# Mutating a nanobody against the C-CAP domain of adenylyl cyclase-associated protein

The target was the C-CAP/cofactor C-like domain of adenylyl cyclase-associated protein from *Schizosaccharomyces pombe*.

Target sequence: PPRIELENTKWFVENQVDNHSIVLDSVELNHSVQIFGCSNCTIIIKGKLNTVSMSNCKRTSVVVDTLVAAFDIAKCSNFGCQVMNHVPMIVIDQCDGGSIYLSKSSLSSEVVTSKSTSLNINVPNEEGDYAERAV

Starting nanobody, numbered sequentially rather than by an antibody scheme: QVQLQESGGGLVQPGGSLRLSCAASGFTDDDGSMSWVRQAPGEGREWVSSIIIRVNVPYYADSVKGRFTIARDNVKNTLYLLMDSLKSDDTAVYYCARTESALERFRPDYWGQGTQVTVSS

Predicted complex (target, then binder):
Amino acid sequence: PPRIELENTKWFVENQVDNHSIVLDSVELNHSVQIFGCSNCTIIIKGKLNTVSMSNCKRTSVVVDTLVAAFDIAKCSNFGCQVMNHVPMIVIDQCDGGSIYLSKSSLSSEVVTSKSTSLNINVPNEEGDYAERAV
Amino acid sequence: QVQLQESGGGLVQPGGSLRLSCAASGFTDDDGSMSWVRQAPGEGREWVSSIIIRVNVPYYADSVKGRFTIARDNVKNTLYLLMDSLKSDDTAVYYCARTESALERFRPDYWGQGTQVTVSS
């Protein structure tokens, strides 16, 4: 069943369909977000928190500001990921189709991929546009 | 016909304020984002601020946080940038831009013609 709720320190965003109005704006540093089973959604996470994991999603995009640890993406297709400030590590596993947009302060982010195809990593360049980075 | 038209630029002294406007027409939905991007002479483009249209969530570059405010009037379909505490480093041509996707703020699909902001003593 669809849900968006906080249990202890973990936010669950589950089984959402065609929802482009999801905003988590009450996150805290020790919080994590688990995104599961979403289709054609946009999820905006405002603030600084520990981790975000996204699994079994399609045509679903996530906007984050700052993560302390990692952004894990698994078993997703045609995903999107926009980092507005900083994420030290992005792990992508068993995905087909996805675009990642990094920020200037996250140019050194470690992006680790496994068993994935059709990934685009985009970084801002000095001309104010995005340029692809080899994966 | 999709159009973005900026206005409100001008000459202002340091510490002053200015409000830029961007009239948008020809768009049929509330998806995507709108942005302000500036370019000083001889430099690359610098993202200033964006707003995600559907949820009205703003973002700011570190260089302008606390001084600039982005806002949108959904009825008039007009984007604003309220600039306070202006510095000489803010001198640039300011462009309004629109992206069809919330994720691609730095790769706009549509650009305006720009409006000049000059901050000088």
């Amino acid at each position: 069943p669809p849900r968006i709720e906080l249990e202890n320190t973990k936010w669950f965003v589950e089984n959402q369909v065609d929802n482009h109005s999801i905003v988590l704006d009450s996150v805290e540093l020790n919080h994590s977000v688990q995104i599961f089973g979403c289709s054609n959604c946009t999820i905006i996470i405002k603030g600084k928190l520990n981790t975000v994991s996204m699994s079994n999603c399609k045509r679903t995009s996530v906007v984050v500001d700052t993560l302390v640890a990692a952004f894990d993406i698994a078993k997703c297709s045609n995903f999107g990921c926009q980092v507005m400030n900083h994420v030290p590590m992005i792990v992508i596993d068993q995905c087909d189709g996805g675009s990642i947009y990094l920020s200037k302060s996250s140019l050194s982010s470690e992006v680790v991929t496994s068993k994935s195809t059709s990934l685009n990593i985009n970084v801002p360049n000095e001309e104010g546009d995005y340029a692809e980075r080899a994966v | 016909q999709v159009q973005l038209q900026e206005s409100g630029g001008g000459l202002v002294q340091p510490g002053g304020s200015l409000r830029l406007s961007c009239a948008a027409s020809g768009f049929t939905d509330d998806d995507g984002s709108m942005s302000w991007v500036r370019q000083a002479p001889g430099e690359g483009r610098e993202w200033v601020s964006s707003i995600i249209i559907r949820v009205n969530v703003p973002y700011y570059a570190d260089s302008v946080k606390g001084r600039f405010t982005i806002a949108r009037d959904n009825v008039k379909n007009t984007l604003y940038l309220l600039m306070d505490s202006l510095k000489s480093d803010d001198t640039a041509v300011y462009y309004c831009a629109r992206t069809e996707s919330a994720l691609e703020r730095f790769r706009p699909d549509y650009w305006g013609q720009g409006t000049q902001v000059t901050v000088s003593s």

Every complex described here was modelled, and every binding outcome is a prediction rather than a measurement.

## Trial 1: Arg54→Ala, Phe106→Ile

In the starting binder, the first working design, Arg54 of CDR2 lay against target His20, and Phe106 of CDR3 against target Tyr130. The double substitution reduced predicted affinity and was dropped. The variant could not be placed reliably on the target. Shrinking both side chains may have removed useful packing, but their effects could not be separated.

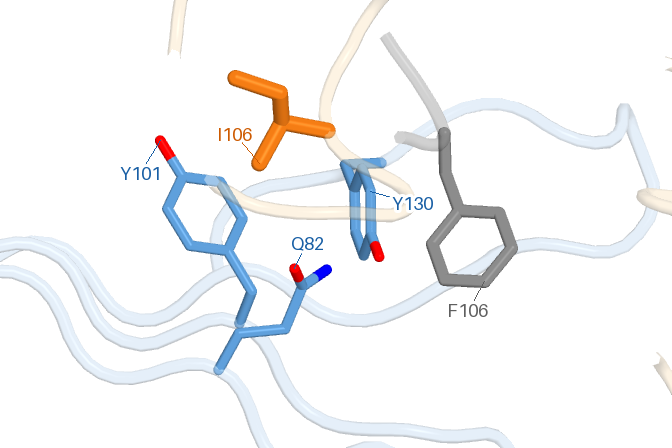
Phe106→Ile near target Gln82, Tyr101 and Tyr130, with the old side chain gray, the new one orange and target residues blue. Dashes in these pictures mark polar contacts in a single prediction; the description keeps to bonds found in a majority of the models.

## Trial 2: Leu103→Ser

Leu103 of CDR3 rested on the target's strands at Ser61, Gly80, Gln82 and Tyr101. Set against the working design, the serine variant was predicted to be a far weaker binder and was discarded. No trustworthy binding geometry emerged. Small, polar serine probably offered too little nonpolar surface to cover this patch.

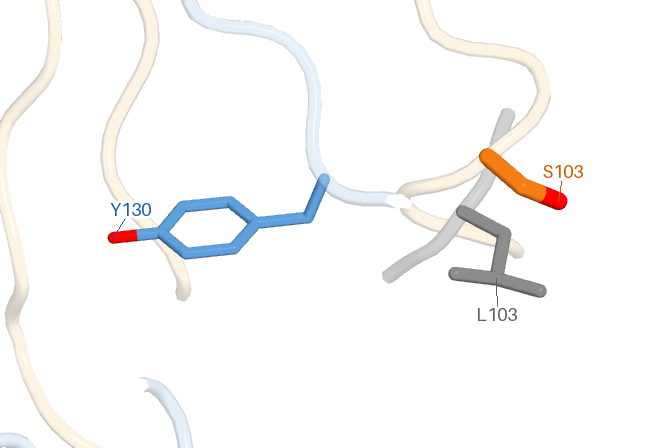
Leu103→Ser with target Tyr130, the old binder laid onto the new pose.

## Trial 3: Arg54→Gly

This mutation removed the CDR2 side chain that touched target His20. Scoring suggested far poorer binding, so arginine stayed. The model gave no dependable placement. Lost packing, or the extra backbone freedom of glycine, may have unsettled the loop.

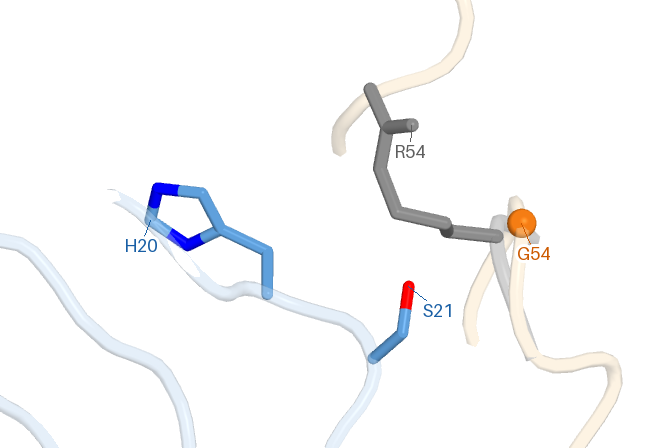
Arg54→Gly beside target His20 and Ser21.

## Trial 4: Arg54→His

The same arginine, next to target His20, became a shorter, mostly uncharged histidine. The mutation appeared inconsequential for predicted binding and was not kept.

His54 hydrogen-bonded to the backbone of target His20, while binder Leu103 lost touch with target Gly80 and Gln82. A full positive charge seemed unnecessary at position 54 when the side chain could still engage this target loop.

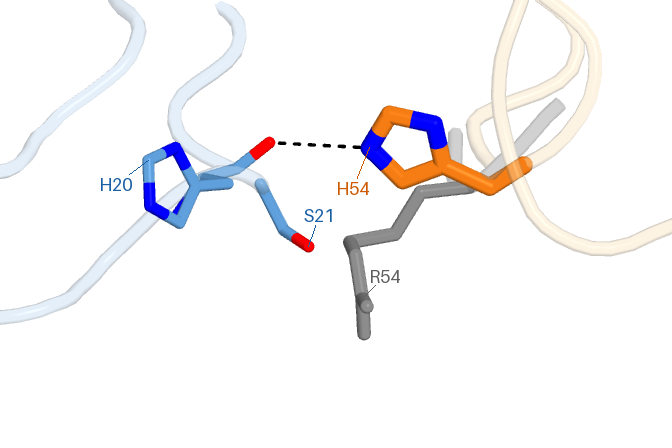
Arg54→His beside target His20 and Ser21.

## Trial 5: Glu104→Leu, Phe106→Ile

In CDR3, Glu104 leaned on target Tyr101 and hydrogen-bonded to it, while Phe106 met target Tyr130. With both replaced, the modelled binder ended up binding about as well as before, and the working design stood.

Leu104 reached target Met84 and made a backbone hydrogen bond to target Gln82, and Ile106 moved onto target Tyr101. Binder Trp47 and Val57 lost their packing on target Met84 and Lys46, respectively. The gains and losses plausibly cancelled.

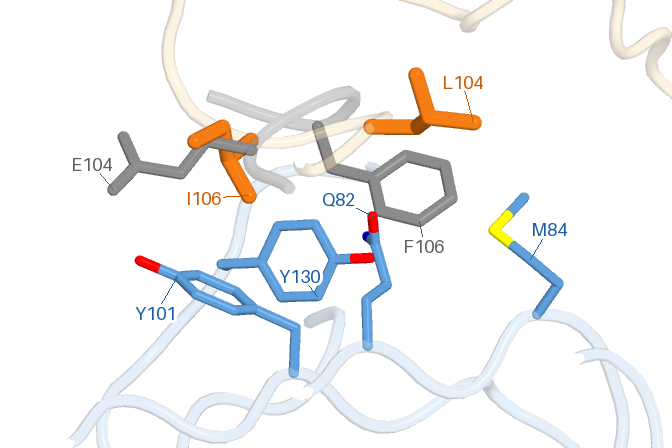
Glu104→Leu and Phe106→Ile among target Gln82, Met84, Tyr101 and Tyr130.

## Trial 6: Ala102→Val, Glu104→Leu

Ala102 of CDR3 only grazed target Gln82, and Glu104 was hydrogen-bonded to target Tyr101. The variant was logged with a prediction of tighter binding and became the working design.

Val102 held no lasting contact, but Leu104 covered target Ser61, Gly80 and Gln82, its backbone hydrogen-bonding to Gln82. Binder Leu103 gave up target Ser61 and Gly80, and binder Arg107 gained a salt bridge to target Asp129. A more hydrophobic loop may have suited these strands, although neither mutation was tested alone.

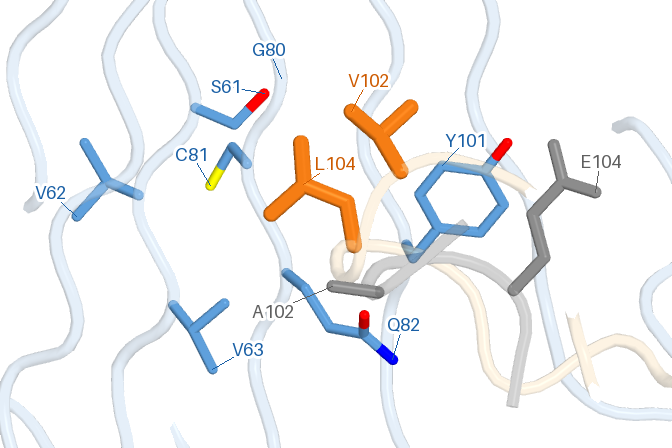
Ala102→Val and Glu104→Leu near target Ser61, Gly80, Gln82 and Tyr101, the old binder laid onto the new pose.

## Trial 7: Thr99→Ser, Glu100→Asp, Arg105→Ile

Thr99 and Glu100 of CDR3 had no stable target partners. Arg105 lay against target Tyr101 and made a backbone hydrogen bond to target Gln82. The triple substitution enhanced predicted affinity and was carried forward.

Ser99 and Asp100 likewise lacked steady contacts, while Ile105 settled on target Gln82 and Met84. Binder Leu104 left target Gln82, and in CDR2, Val57 reached target Ile44 and Tyr59 reached target Asp65. Nonpolar isoleucine is a natural partner for methionine, but the two conservative changes may also have helped by shaping the loop.

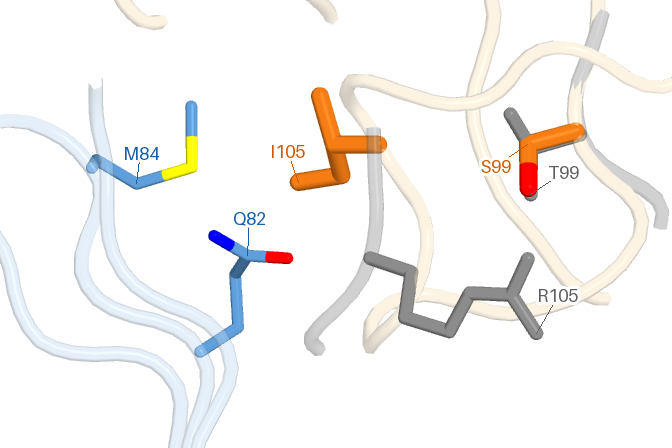
Arg105→Ile and Thr99→Ser with target Gln82 and Met84, the old binder laid onto the new pose.

## Trial 8: Asn56→Gly

Asn56 of CDR2 made no consistent contact with the target. The glycine variant was computed to be a slightly weaker binder than the working design and was set aside.

Gly56 found no partner either, though binder Pro58 and Tyr59 gained contacts with target Lys46. Those gains did not explain the dip; a more flexible loop was one possible cause.

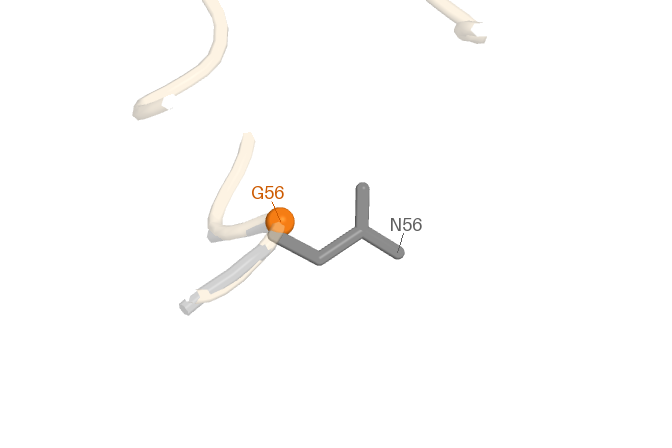
Asn56→Gly, with no target residue close enough to draw.

## Trial 9: Ser33→Ala

Ser33 sat in CDR1 without a steady hold on the target. Scoring the alanine suggested better binding, and it joined the working design.

Ala33 had no steady contact either. Binder Pro58 gained a backbone hydrogen bond to target Lys46, while binder Phe106 lost one to target Tyr130. The benefit was presumably indirect, perhaps through packing within the nanobody.

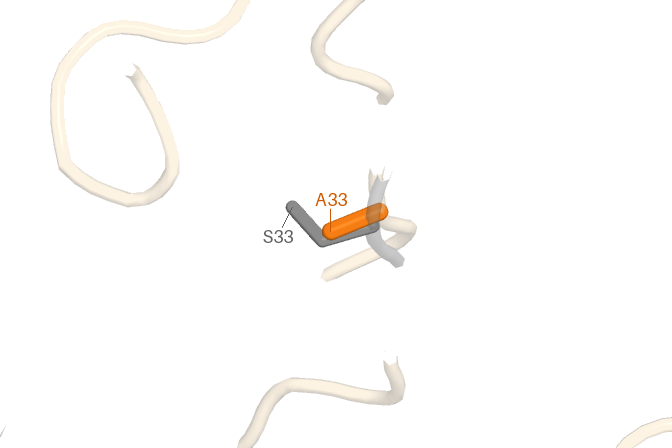
Ser33→Ala, with no target residue in drawing range.

## Trial 10: Phe106→Leu

By now Phe106 of CDR3 spanned target Gln82, Met84, Ser103 and Tyr130. Leucine appeared to make little difference to predicted binding, and phenylalanine was retained.

Leu106 kept only target Met84, while neighbouring binder Ile105 picked up target Gln82. That shift may have compensated for the missing ring.

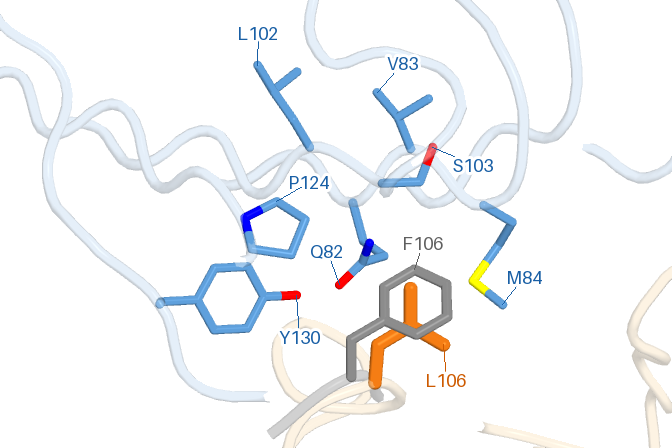
Phe106→Leu among target Gln82, Met84, Ser103, Pro124 and Tyr130.

## Trial 11: Pro58→Tyr

Pro58 of CDR2 hydrogen-bonded through its backbone to target Lys46. With tyrosine there, the binder was expected to bind about as well as before, so proline remained.

Tyr58 merely brushed target Lys46, and binder Val57 regained target Ile44. The added ring apparently found little to rest on.

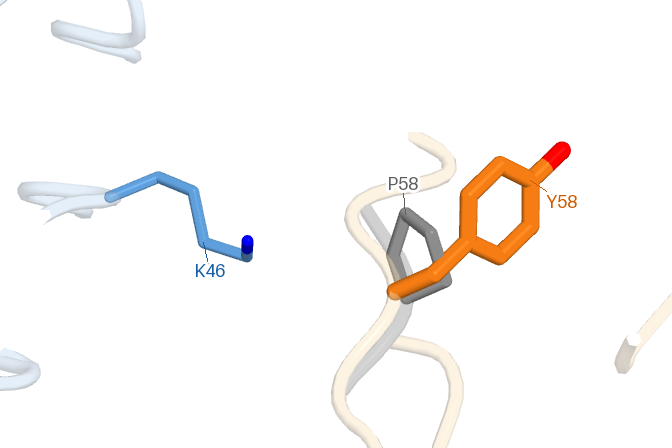
Pro58→Tyr beside target Lys46.

## Trial 12: Pro58→Trp, Tyr59→Lys, Leu103→Tyr

In CDR2, Pro58 held its backbone bond to target Lys46, and Tyr59 touched target Met84. Leu103 of CDR3 covered target Ser61, Gly80, Cys81, Gln82 and Tyr101. The prediction logged for this variant was far looser binding, and it was abandoned.

The binder shifted on the target. Trp58 scarcely reached target Lys46, while Lys59 hydrogen-bonded to the backbone of target Ile45 and formed a salt bridge with target Asp65. Tyr103 lay over target Arg59, Thr60, Ser61 and Phe79 and made new hydrogen bonds. Its bulk may have forced the move, though any of the three mutations could have contributed. New polar contacts were evidently no guarantee of a better prediction.

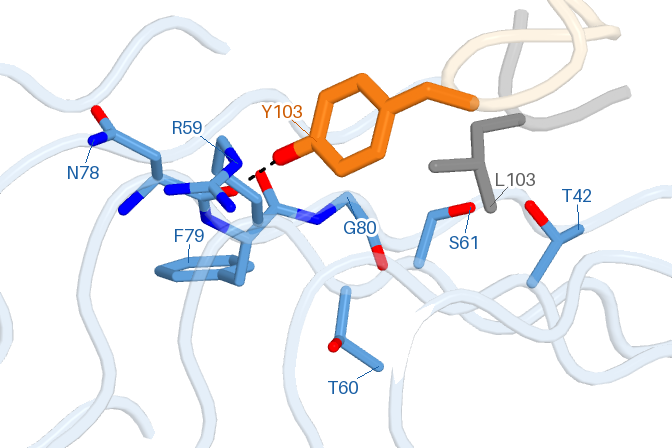
Leu103→Tyr near target Arg59, Thr60, Ser61 and Phe79, the old binder laid onto the new pose.

## Trial 13: Leu103→Thr

The same CDR3 leucine, on the target patch around Gly80, became a smaller, branched threonine. The substitution was neutral for predicted affinity and was not adopted.

Thr103 kept target Gly80, Cys81, Gln82 and Tyr101 but not Ser61. Its methyl group may have preserved packing that serine could not, although serine had been tried in an earlier design.

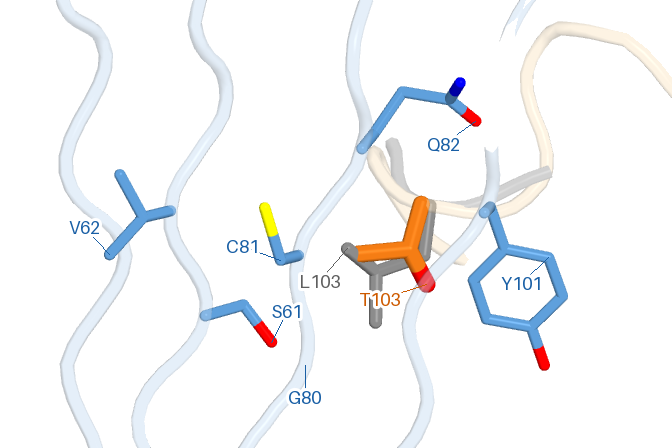
Leu103→Thr among target Ser61, Gly80, Cys81, Gln82 and Tyr101.

## Trial 14: Arg54→Gly

Arg54 of CDR2 still leaned on target His20 when glycine was tried in the updated sequence. Against the working design, the variant was predicted to be a slightly weaker binder and was dropped.

Gly54 had no lasting contact. The penalty was much milder than in trial 3, possibly because the mutations kept since then made the complex less reliant on this spot.

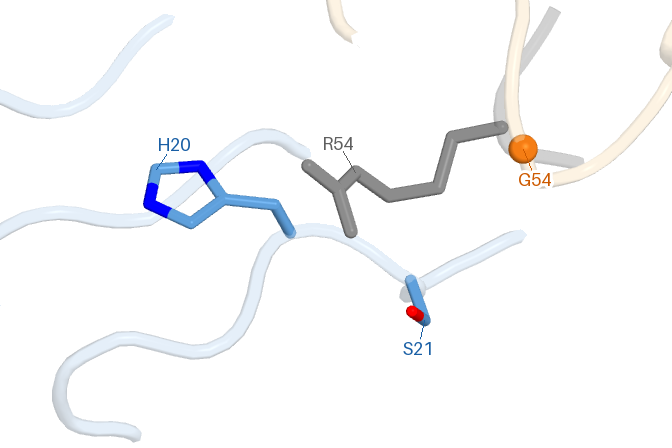
Arg54→Gly near target His20 and Ser21.

## Trial 15: Val55→Tyr, Ile105→Tyr, Arg107→Asp

Val55 of CDR2 touched target Ser21 and Val23. In CDR3, Ile105 met target Met84, and Arg107 lay along target Tyr130 while salt-bridging target Asp129. Scoring the combination suggested far poorer binding, and it was rejected.

The resulting pose was too uncertain to interpret. The tyrosines may have crowded sites suited to smaller side chains, and aspartate may have been repelled by target Asp129, but no single cause was isolated.

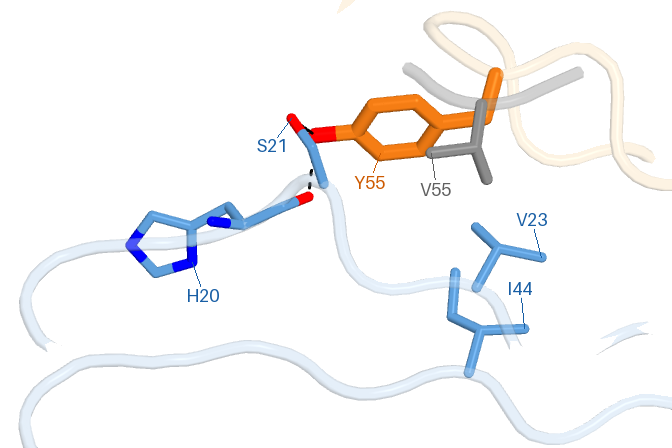
Val55→Tyr near target His20, Ser21, Val23 and Ile44.

## Trial 16: Arg107→Lys

This CDR3 mutation exchanged one positive side chain for another beside target Asp129 and Tyr130. It appeared inconsequential for modelled binding, and arginine stayed.

Lys107 reproduced both the packing and the salt bridge, suggesting that arginine's guanidinium group was not specifically required.

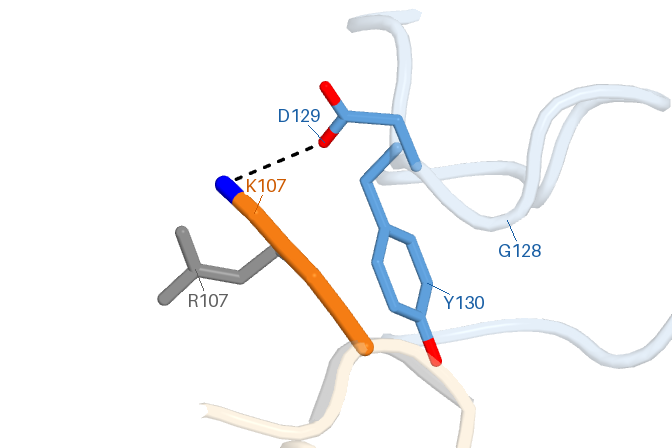
Arg107→Lys beside target Gly128, Asp129 and Tyr130.

## Trial 17: Arg107→Tyr

Here an uncharged aromatic residue replaced the arginine paired with target Asp129. In the prediction, the binder ended up binding much as before, leaving the working design unchanged.

Tyr107 lacked the salt bridge but spread across target Pro124, Gly128, Asp129 and Tyr130. Broader packing probably made up for the lost charge pair.

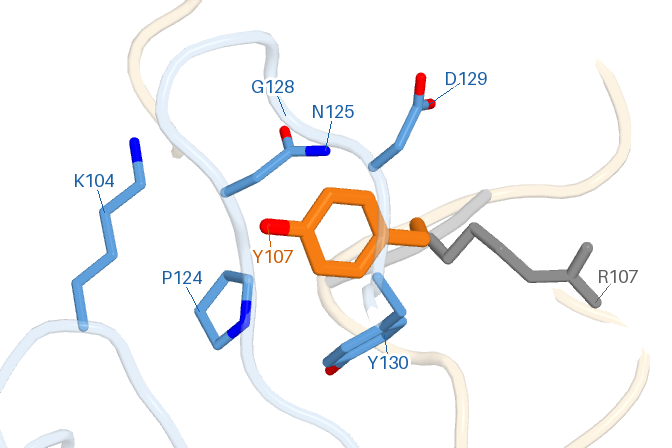
Arg107→Tyr among target Pro124, Gly128, Asp129 and Tyr130.

## Trial 18: Ser101→Asp

Ser101 of CDR3 had no persistent target contact. The aspartate variant was logged as a predicted tighter binder and became the working design.

Asp101 made no steady contact itself. Binder Val55 and Val57 both gained packing on target Ile44, while binder Arg54 left target His20 and binder Arg107 lost its salt bridge. Aspartate may have adjusted the loops in favor of hydrophobic packing, but the contacts did not show how.

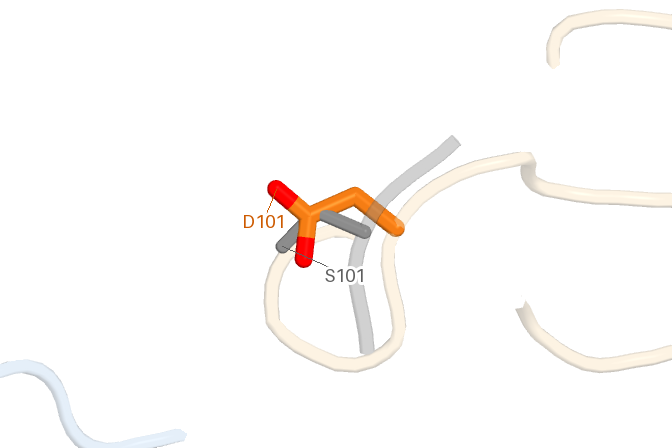
Ser101→Asp, with no target residue near enough to show.

## The final design

The best design came from trial 18 and was predicted to bind far better than the start, with a confidently modelled interface. It carried Ser33→Ala, Thr99→Ser, Glu100→Asp, Ser101→Asp, Ala102→Val, Glu104→Leu and Arg105→Ile.

Final sequence: QVQLQESGGGLVQPGGSLRLSCAASGFTDDDGAMSWVRQAPGEGREWVSSIIIRVNVPYYADSVKGRFTIARDNVKNTLYLLMDSLKSDDTAVYYCARSDDVLLIFRPDYWGQGTQVTVSS

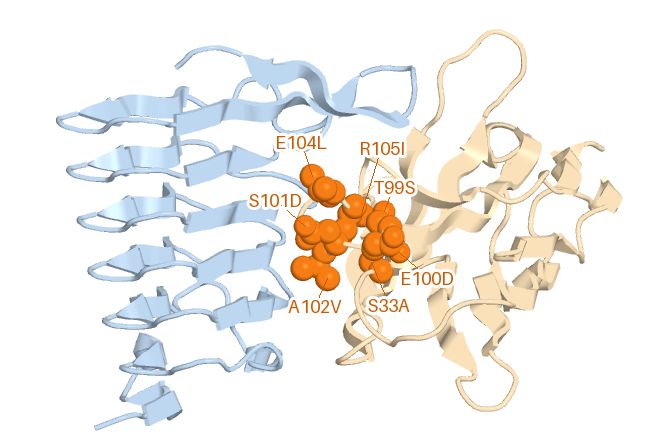
The whole final complex, target pale blue and binder pale orange, with side chains that differ from the start as orange spheres.

## What the predictions favor

The predictions favored a hydrophobic CDR3 stretch across the target's strands: binder Val102 on target Val63, Leu103 on the target patch around Gly80, Leu104 on target Tyr101 and Tyr130, Ile105 on target Met84, and Phe106 spanning target Met84 and Tyr130. Threonine was tolerated at binder position 103 and leucine at 106. Position 107 accepted a long positive or an aromatic side chain beside target Asp129 and Tyr130.

In CDR2, the favored design placed aliphatic Ile52, Val55 and Val57 around target Ile44, with the ring of Tyr59 reaching from there to target Met84, which framework Trp47 also touched. Alanine at binder position 33 and aspartate at 101 each improved predicted binding without steady contacts of their own.

The predictions disfavored serine at binder position 103, glycine at 54 and, slightly, glycine at 56. Combinations that put bulky aromatics at 55, 103 or 105 alongside charge changes at 59 or 107 fared far worse, though the share of each mutation remained unknown.